# Mutating a minibinder against a Kurthia sibirica acyl-CoA thioesterase

The target is acyl-CoA thioesterase from Kurthia sibirica.

Target sequence: MMKETYIEDFEKWQKDFTFYEDIEVRFSETDMLGHLNNSVPFIYFESARMKFMGDSKLFNDFTAEDNPIVPVVADIQCDFLGQIFFGETVRIYTKYTRIGNSSVEIHYMGVVSGDIRLTGRGTVVQMDSTTGRSSKWTTEQLDILKSINIY

Starting binder sequence: GYRVRPEVKKNPDGSLLVIVDIEPIDPDYNEPFPPGFSEEDTEDVGDFRITVTVEVSEDGQHMRITIRIRPL

Co-folded model of the target and the binder:
């Protein structure tokens, strides 16, 4: 059913991506046949998200000693649409999509030579590490989220 | 789908450790992760050094992703 997928209009969804990073497939990331191990796209997604978050400055000082606010990865999904091989470069696109009160949904698209090989999604929740409870986005954070890859 | 169990730790040195424990739920995804697979990638992003580590259990049914965020 369409409501059970996170991509409802593939052409529109694809066109909204702007941020990307290129990742070269390492030999250690492949099996004996040269195929990318199925655990590796999760590394690619997390690395791309952290780069995207840094570029967007959403969590500029979350490592500050007296700041209890931390990002938590609440879920993650990877869909494998095609094989990826050693020697290929994977372009991982990342965008924010749905903005909750203390969370944001992120979508990913992995492209090799113009072909989509991966899609994915995840949810990041802002949490107060001292209380263990979610923490609402500040006005500044909301402005950042709304200014980048708006739906 | 996957079951995801998140955890976050803030170390005394100011670094942040984001842990994501993943296990498959759907029998259609019952291919195990590569048993014992481990890989790590480190990059500098803005004012941070980001290390992403993946570790797969020996039975291939559990994957831990660890994201270490350290200020430069």
């Amino acid at each position: 059913m369409m409501k059970e997928t996170y991509i409802e209009d593939f052409e529109k969804w694809q066109k909204d991506f702007t941020f990307y990073e290129d990742i070269e497939v390492r030999f250690s990331e492949t099996d004996m046949l040269g195929h990318l191990n199925n655990s590796v796209p999760f590394i690619y997604f997390e690395s791309a998200r952290m780069k995207f978050m840094g570029d967007s400055k959403l969590f500029n000082d979350f490592t500050a000693e007296d700041n209890p606010i931390v990002p938590v990865v609440a879920d993650i999904q990877c869909d494998f649409l095609g094989q990826i091989f050693f020697g290929e470069t994977v372009r991982i696109y990342t965008k924010y999509t749905r903005i909750g009160n203390s969370s944001v949904e992120i979508h990913y698209m992995g492209v090799v030579s113009g072909d989509i090989r991966l899609t994915g999604r995840g949810t990041v929740v802002q949490m107060d590490s001292t209380t263990g409870r979610s923490s609402k986005w500040t006005t500044e954070q909301l402005d950042i989220l709304k200014s980048i890859n708006i739906y | 789908g996957y079951r995801v169990r998140p955890e976050v730790k803030k170390n005394p040195d100011g670094s942040l450790l984001v842990i994501v424990d993943i296990e498959p739920i759907d029998p259609d995804y019952n291919e195990p992760f590569p048993p014992g697979f481990s890989e790590e990638d480190t990059e500098d992003v803005g004012d941070f050094r980001i290390t992403v580590t993946v570790e797969v259990s020996e039975d291939g049914q559990h994957m831990r992703i660890t994201i270490r965020i350290r200020p430069l």

All structures here are predictions, and each binding outcome is computed from the modelled interface rather than measured.

## 1. V4A, K10R and F37L

The first candidate combines V4A, K10R and F37L, and its predicted affinity is lower than that of the starting binder, which remains the parent sequence. In the parent's first strand, Val4 rests against target Ala74 and Asp75, while Lys10 hydrogen-bonds to the target backbone at Phe62, Ala64 and Asn67. Binder Phe37, in strand 3, covers target Glu29, Asn37, Ser39 and Val40. The mutant cannot be placed reliably on the target, and no single mutation can be blamed.

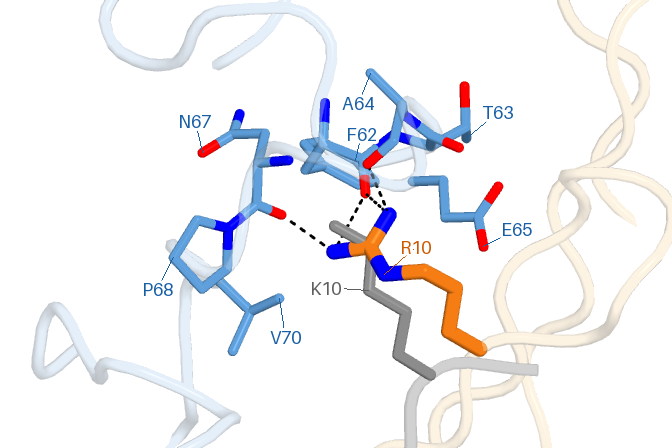
K10R beside target Phe62, Ala64 and Asn67, with the old side chain in gray, the new one in orange and target residues in blue. Only one of the repeated predictions is pictured each time, with dashes for its possible hydrogen bonds; the description keeps to bonds found in a majority of the models.

## 2. P71A

P71A is predicted to be neutral. Binder Pro71, in strand 5, leans on target Thr63, which the smaller alanine only grazes. Binder Ile67 also loses contact with target Met50. Neither contact appears decisive here, and the parent sequence is kept.

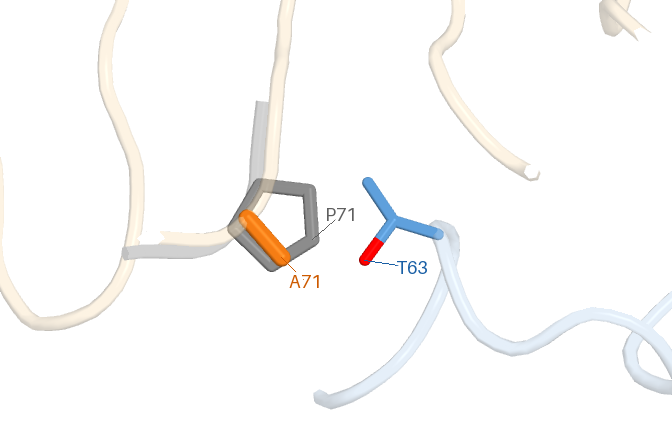
P71A next to target Thr63.

## 3. E39M

E39M is predicted to diminish binding. Binder Glu39, in strand 3, forms a salt bridge with target Arg26, hydrogen-bonds to Ser28 and lies against Glu29 and Ile43. Methionine has similar reach but no carboxylate, and the model finds no dependable arrangement for the complex. The polar contacts probably outweigh any repulsion between glutamate and target Glu29.

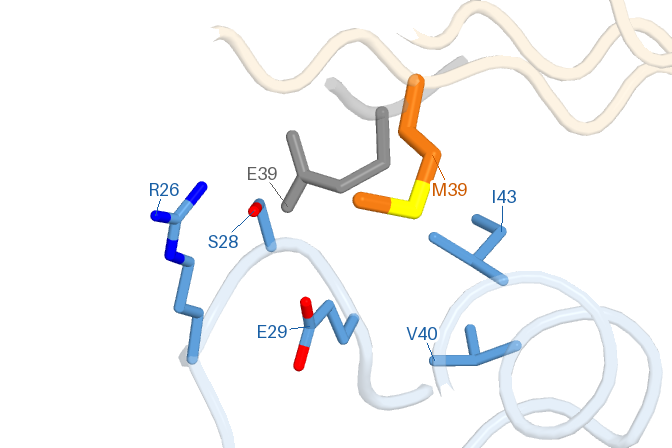
E39M among target Arg26, Ser28, Glu29 and Ile43.

## 4. K10F, F37Y and E43Y

With K10F, F37Y and E43Y together, predicted binding is reduced. Binder position 10 gives up the amine that bonds to the target backbone, and position 37 gains a hydroxyl. In strand 3, binder Glu43 loses the charge that pairs with target Lys51, although that charge also sits near the acidic target Glu21. The resulting complex is too uncertain to show new contacts, and the effects cannot be separated.

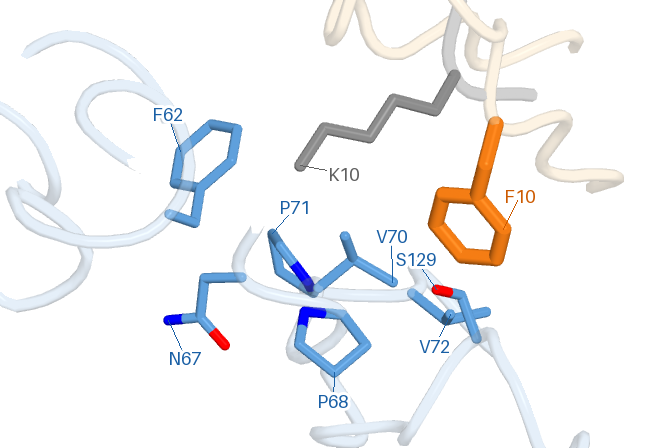
K10F with target Phe62, Asn67, Val70 and Ser129.

## 5. K10N

On its own, K10N is predicted to be deleterious. Asparagine can donate hydrogen bonds, but it is shorter than lysine and uncharged, and the binder no longer has a well-defined position. A reasonable inference is that gripping the target loop around Phe62 and Asn67 takes both lysine's reach and its charged tip.

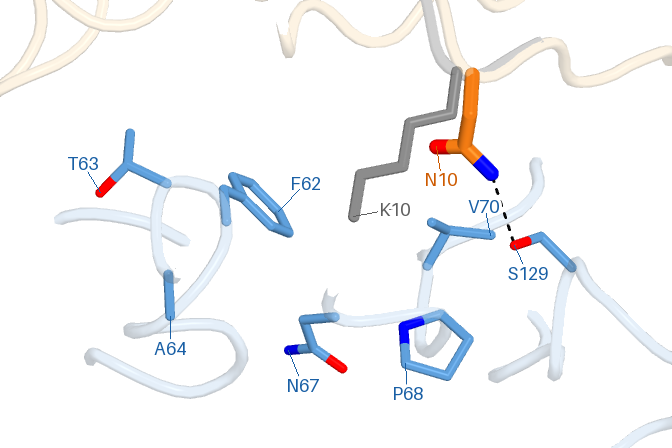
K10N beside target Phe62, Thr63, Ala64 and Asn67.

## 6. Y2H

Predicted affinity is lower with Y2H. Binder Tyr2, in strand 1, sets its ring against target Phe42. Histidine is also aromatic, but its smaller, more polar ring may cover that hydrophobic side chain less well. The mutant model is too uncertain to confirm this.

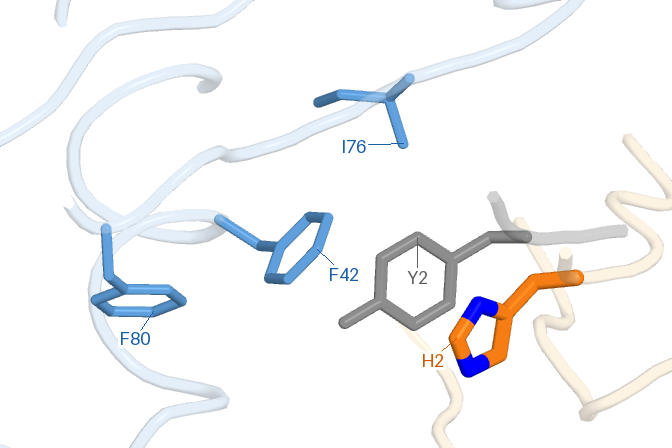
Y2H near target Phe42, Ile76 and Phe80.

## 7. E39R

The charge reversal E39R is predicted to diminish binding. It puts a positive side chain where binder Glu39 pairs with target Arg26, and no trustworthy complex emerges. Arginine could in principle pair with target Glu29 instead, but the result suggests that Arg26 is the more important partner.

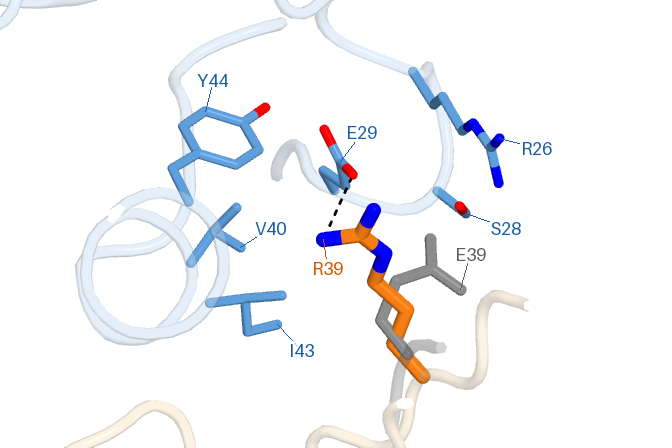
E39R with target Arg26, Ser28, Glu29 and Tyr44.

## 8. V52A

V52A leaves predicted binding reduced. Binder Val52, in strand 4, meets Ile43 on a target helix. Alanine lacks valine's branching methyl groups, so it may leave a gap there, and it is also less suited to a β-strand. Without a reliable model of the mutant complex, either explanation is possible.

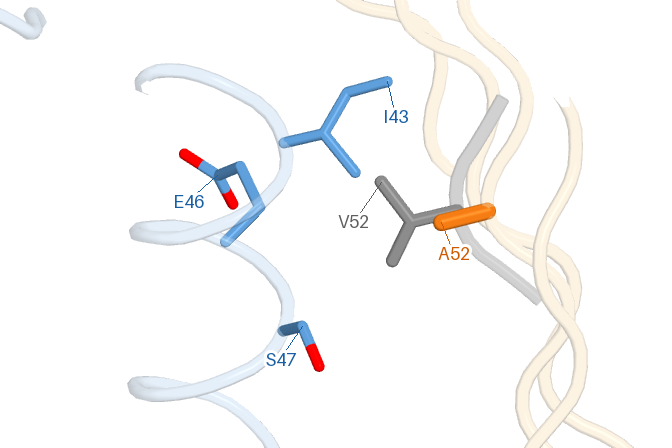
V52A facing target Ile43, Glu46 and Ser47.

## 9. F48E

F48E is predicted to boost binding greatly. In strand 4, binder Phe48 simply rests on target Thr63. Glutamate fits against target Asp61, Phe62 and Thr63, hydrogen-bonding to the backbone of the latter two and to the Thr63 side chain. A carboxylate suits exposed backbone amides and hydroxyls, which probably compensates for having binder Glu48 and Asp47 near the similarly charged target Asp61.

Elsewhere, binder Val18 gains contact with target Pro71, binder Lys10 lets go of target Thr63 and Ala64, and binder Ile67 parts from target Met50. This candidate becomes the parent sequence.

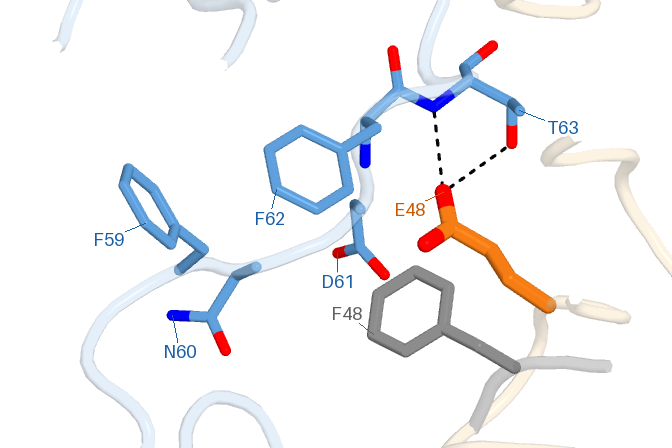
F48E beside target Asp61, Phe62 and Thr63.

## 10. E39L

With E39L, predicted affinity is much lower than for the new parent sequence. Leucine might suit target Ile43, but it cannot reproduce glutamate's salt bridge to target Arg26 or its hydrogen bond to Ser28. The binder's placement becomes uncertain, as with methionine, suggesting that hydrophobic bulk is no substitute for these interactions.

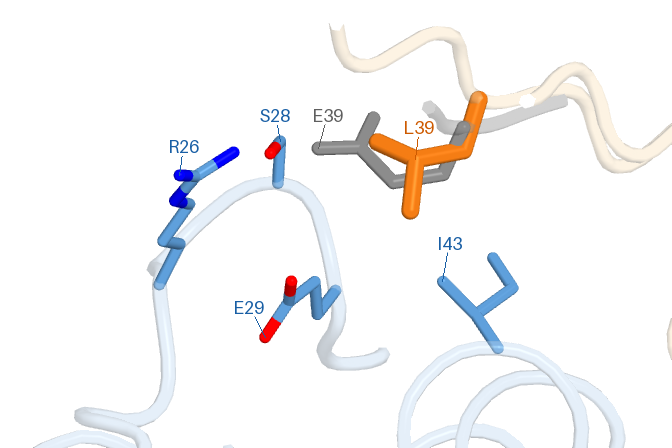
E39L among target Arg26, Ser28, Glu29 and Ile43.

## 11. K10Q

K10Q is predicted to be strongly deleterious. Binder Lys10 bonds to the backbone of target Phe62 and Asn67, whereas glutamine bonds to target Ser129 instead. Binder Ile67 regains target Met50, and binder Pro6 loses target Ala74. Hydrogen bonds are apparently not interchangeable: the new one does not seem to make up for releasing the loop.

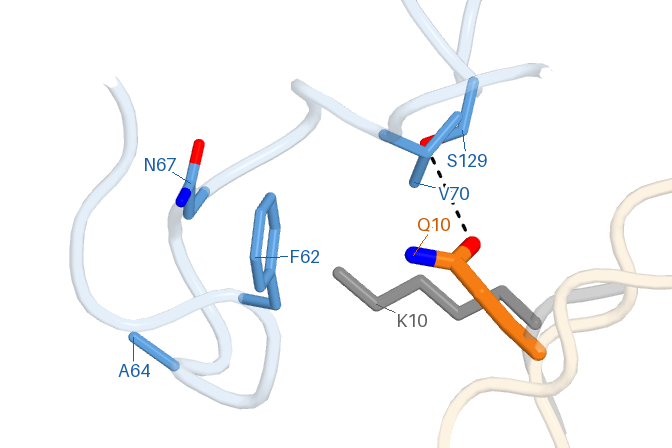
K10Q with target Phe62, Asn67 and Ser129.

## 12. L16Q

Predicted binding is sharply reduced by L16Q. Binder Leu16, in strand 2, nestles against target Phe62 and Val70. Glutamine would bring an amide to these nonpolar side chains, shedding water with little in return. That cost is a likely explanation, though the model cannot settle on a bound arrangement.

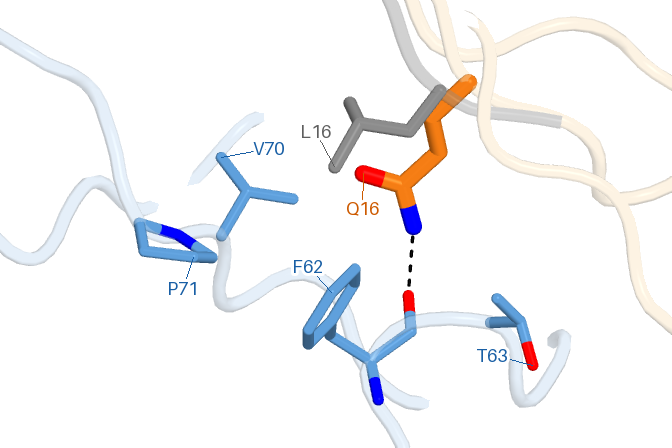
L16Q near target Phe62, Val70 and Pro71.

## 13. V18A, P34I and E48Q

Together, V18A, P34I and E48Q are predicted to diminish binding severely. In the parent sequence, Val18 in strand 2 touches target Pro71, and the loop residue Pro34 touches target Asn37. The mutations shrink the first, remove the backbone restraint of the second, and neutralize binder Glu48, which may weaken its bonds to target Phe62 and Thr63. No reliable complex results, and any of the three could be responsible.

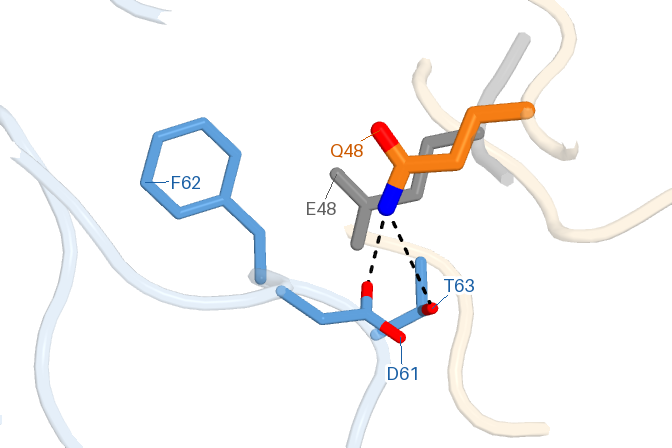
E48Q beside target Asp61, Phe62 and Thr63.

## 14. E40R

Predicted affinity is far lower with E40R. This strand 3 position hydrogen-bonds to target Arg26 through its backbone, and arginine keeps that bond. Binder Glu43 gains packing against target Lys51, binder Pro6 loses target Ala74, and binder Asp47 moves away from target Asp61. These shifts do not explain so large a drop, although added positive charge near target Arg26 might contribute.

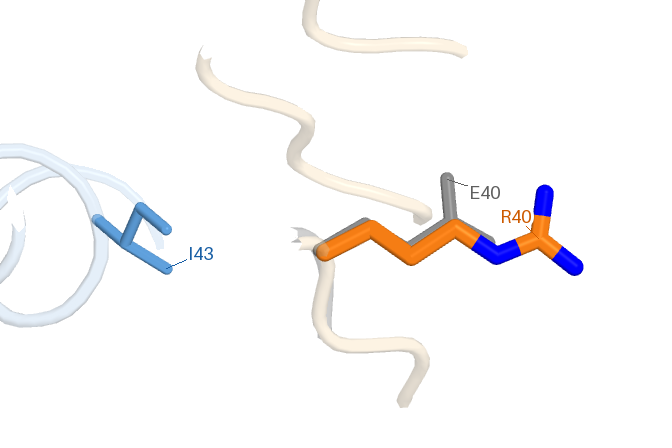
E40R shown with target Ile43.

## 15. P6Q, E48F and I50V

The combination of P6Q, E48F and I50V is predicted to be highly deleterious. Binder Pro6, in strand 1, lies on target Val72 and Ala74, and binder Ile50, in strand 4, lies on target Met50. E48F undoes candidate 9, removing the carboxylate that holds the target loop, so it probably accounts for part of the loss. Yet the starting binder has a defined placement with Phe48 and this candidate does not, which suggests that the other mutations also play a part.

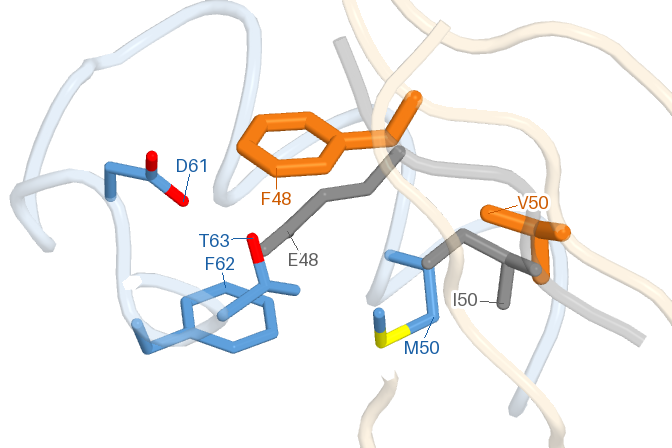
E48F and I50V with target Met50, Asp61, Phe62 and Thr63.

## 16. R5E, R70E and P71A

With R5E, R70E and P71A, predicted binding is improved. The contacts do not show why. Both before and after, binder position 5 in strand 1 has no persistent target partner, while in strand 5, position 70 only brushes target Thr63 and position 71 rests against it.

P71A alone is predicted to be neutral in the starting binder, so the more negative overall charge is a plausible cause, but no mutation is isolated in this background. All three join F48E in the new parent sequence.

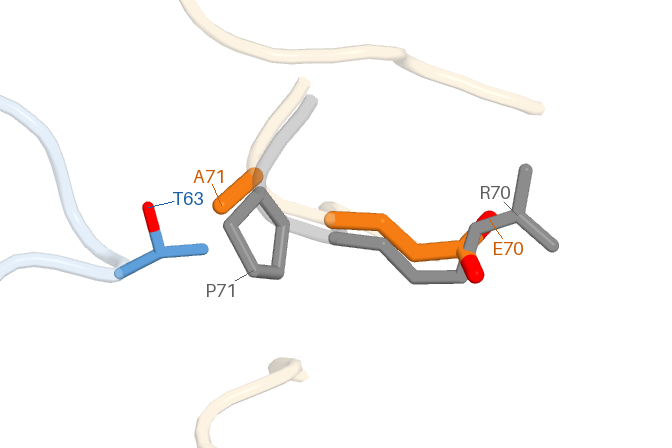
P71A and R70E near target Thr63.

## 17. V54L

V54L is predicted to diminish binding. Binder Val54, in strand 4, contacts target Ile43, and leucine reaches target Ser39 as well. Binder Pro34, Phe37 and Val45 gain contacts with target Ser39, Glu29 and Gly54, respectively. However, binder Phe37 leaves target Asn37 and Ser39, and binder Glu39 loses its hydrogen bond to target Ser28. The larger side chain seems to displace more useful interactions, so valine stays.

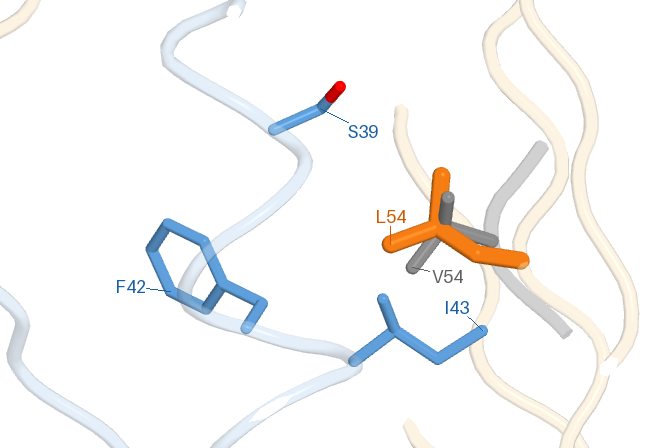
V54L facing target Ser39, Phe42 and Ile43.

## 18. D41Q

Predicted binding is essentially unchanged by D41Q. Binder Asp41, in strand 3, makes only glancing contact with target Arg26, Ile43 and Ser47. The longer glutamine settles against target Ile43, apparently to little net effect, and the mutation is not carried forward.

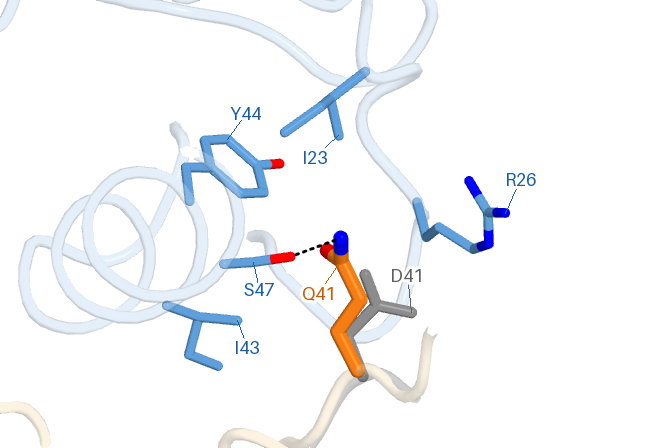
D41Q among target Arg26, Ile43 and Ser47.

## 19. L16F, I22P and E39Y

The candidate with L16F, I22P and E39Y has much lower predicted affinity. Phenylalanine adds bulk where binder Leu16 meets target Phe62 and Val70. Proline, which lacks a backbone NH, may distort strand 2 where binder Ile22 meets target Phe42 and Ile76. Tyrosine cannot form binder Glu39's salt bridge to target Arg26. Each is a plausible cost, but they come together and the modelled complex is unreliable.

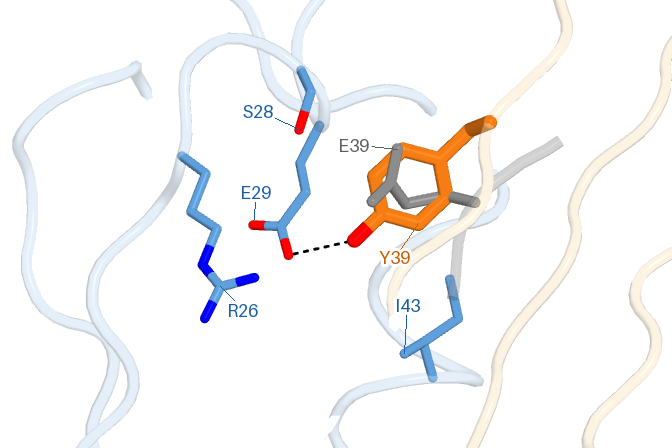
E39Y with target Arg26, Ser28, Glu29 and Ile43.

## The resulting design

Candidate 16 is the best overall, carrying R5E, F48E, R70E and P71A. Its interface is modelled with confidence, and its predicted affinity is far higher than that of the starting binder.

Final binder sequence: GYRVEPEVKKNPDGSLLVIVDIEPIDPDYNEPFPPGFSEEDTEDVGDERITVTVEVSEDGQHMRITIRIEAL

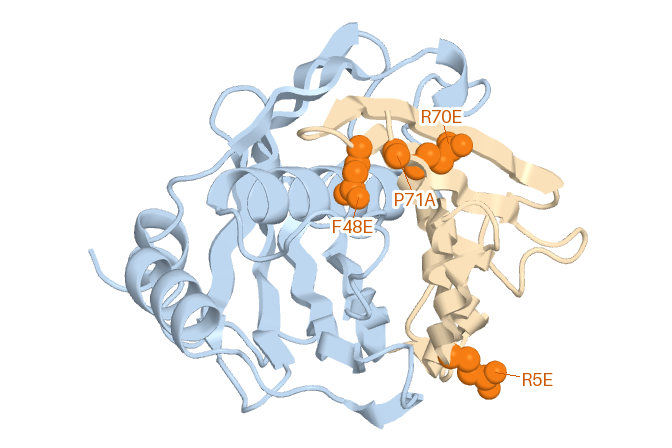
The final complex, with the target in pale blue, the binder in pale orange and side chains that differ from the start as orange spheres.

## What this target wants from a binder

The predictions favor well-placed charged side chains at three binder positions. Glu48 and Lys10 hydrogen-bond to the target loop around Phe62, and Glu39 engages target Arg26 and Ser28. Neutral amides at position 10 lower predicted affinity, as do hydrophobic or positive side chains at position 39.

Between these anchors, the models favor nonpolar side chains of matched size: binder Leu16 against target Phe62 and Val70, the ring of binder Tyr2 against target Phe42, and binder Val52 and Val54 against target Ile43. They argue against adding polarity at positions 2 and 16, shrinking position 52 or enlarging position 54.

Finally, the predictions favor glutamate over arginine at binder position 40, and possibly at 5 and 70, although direct contacts do not explain this. Binder positions 41 and 71 appear more forgiving, accepting glutamine and alanine, respectively, with little predicted change.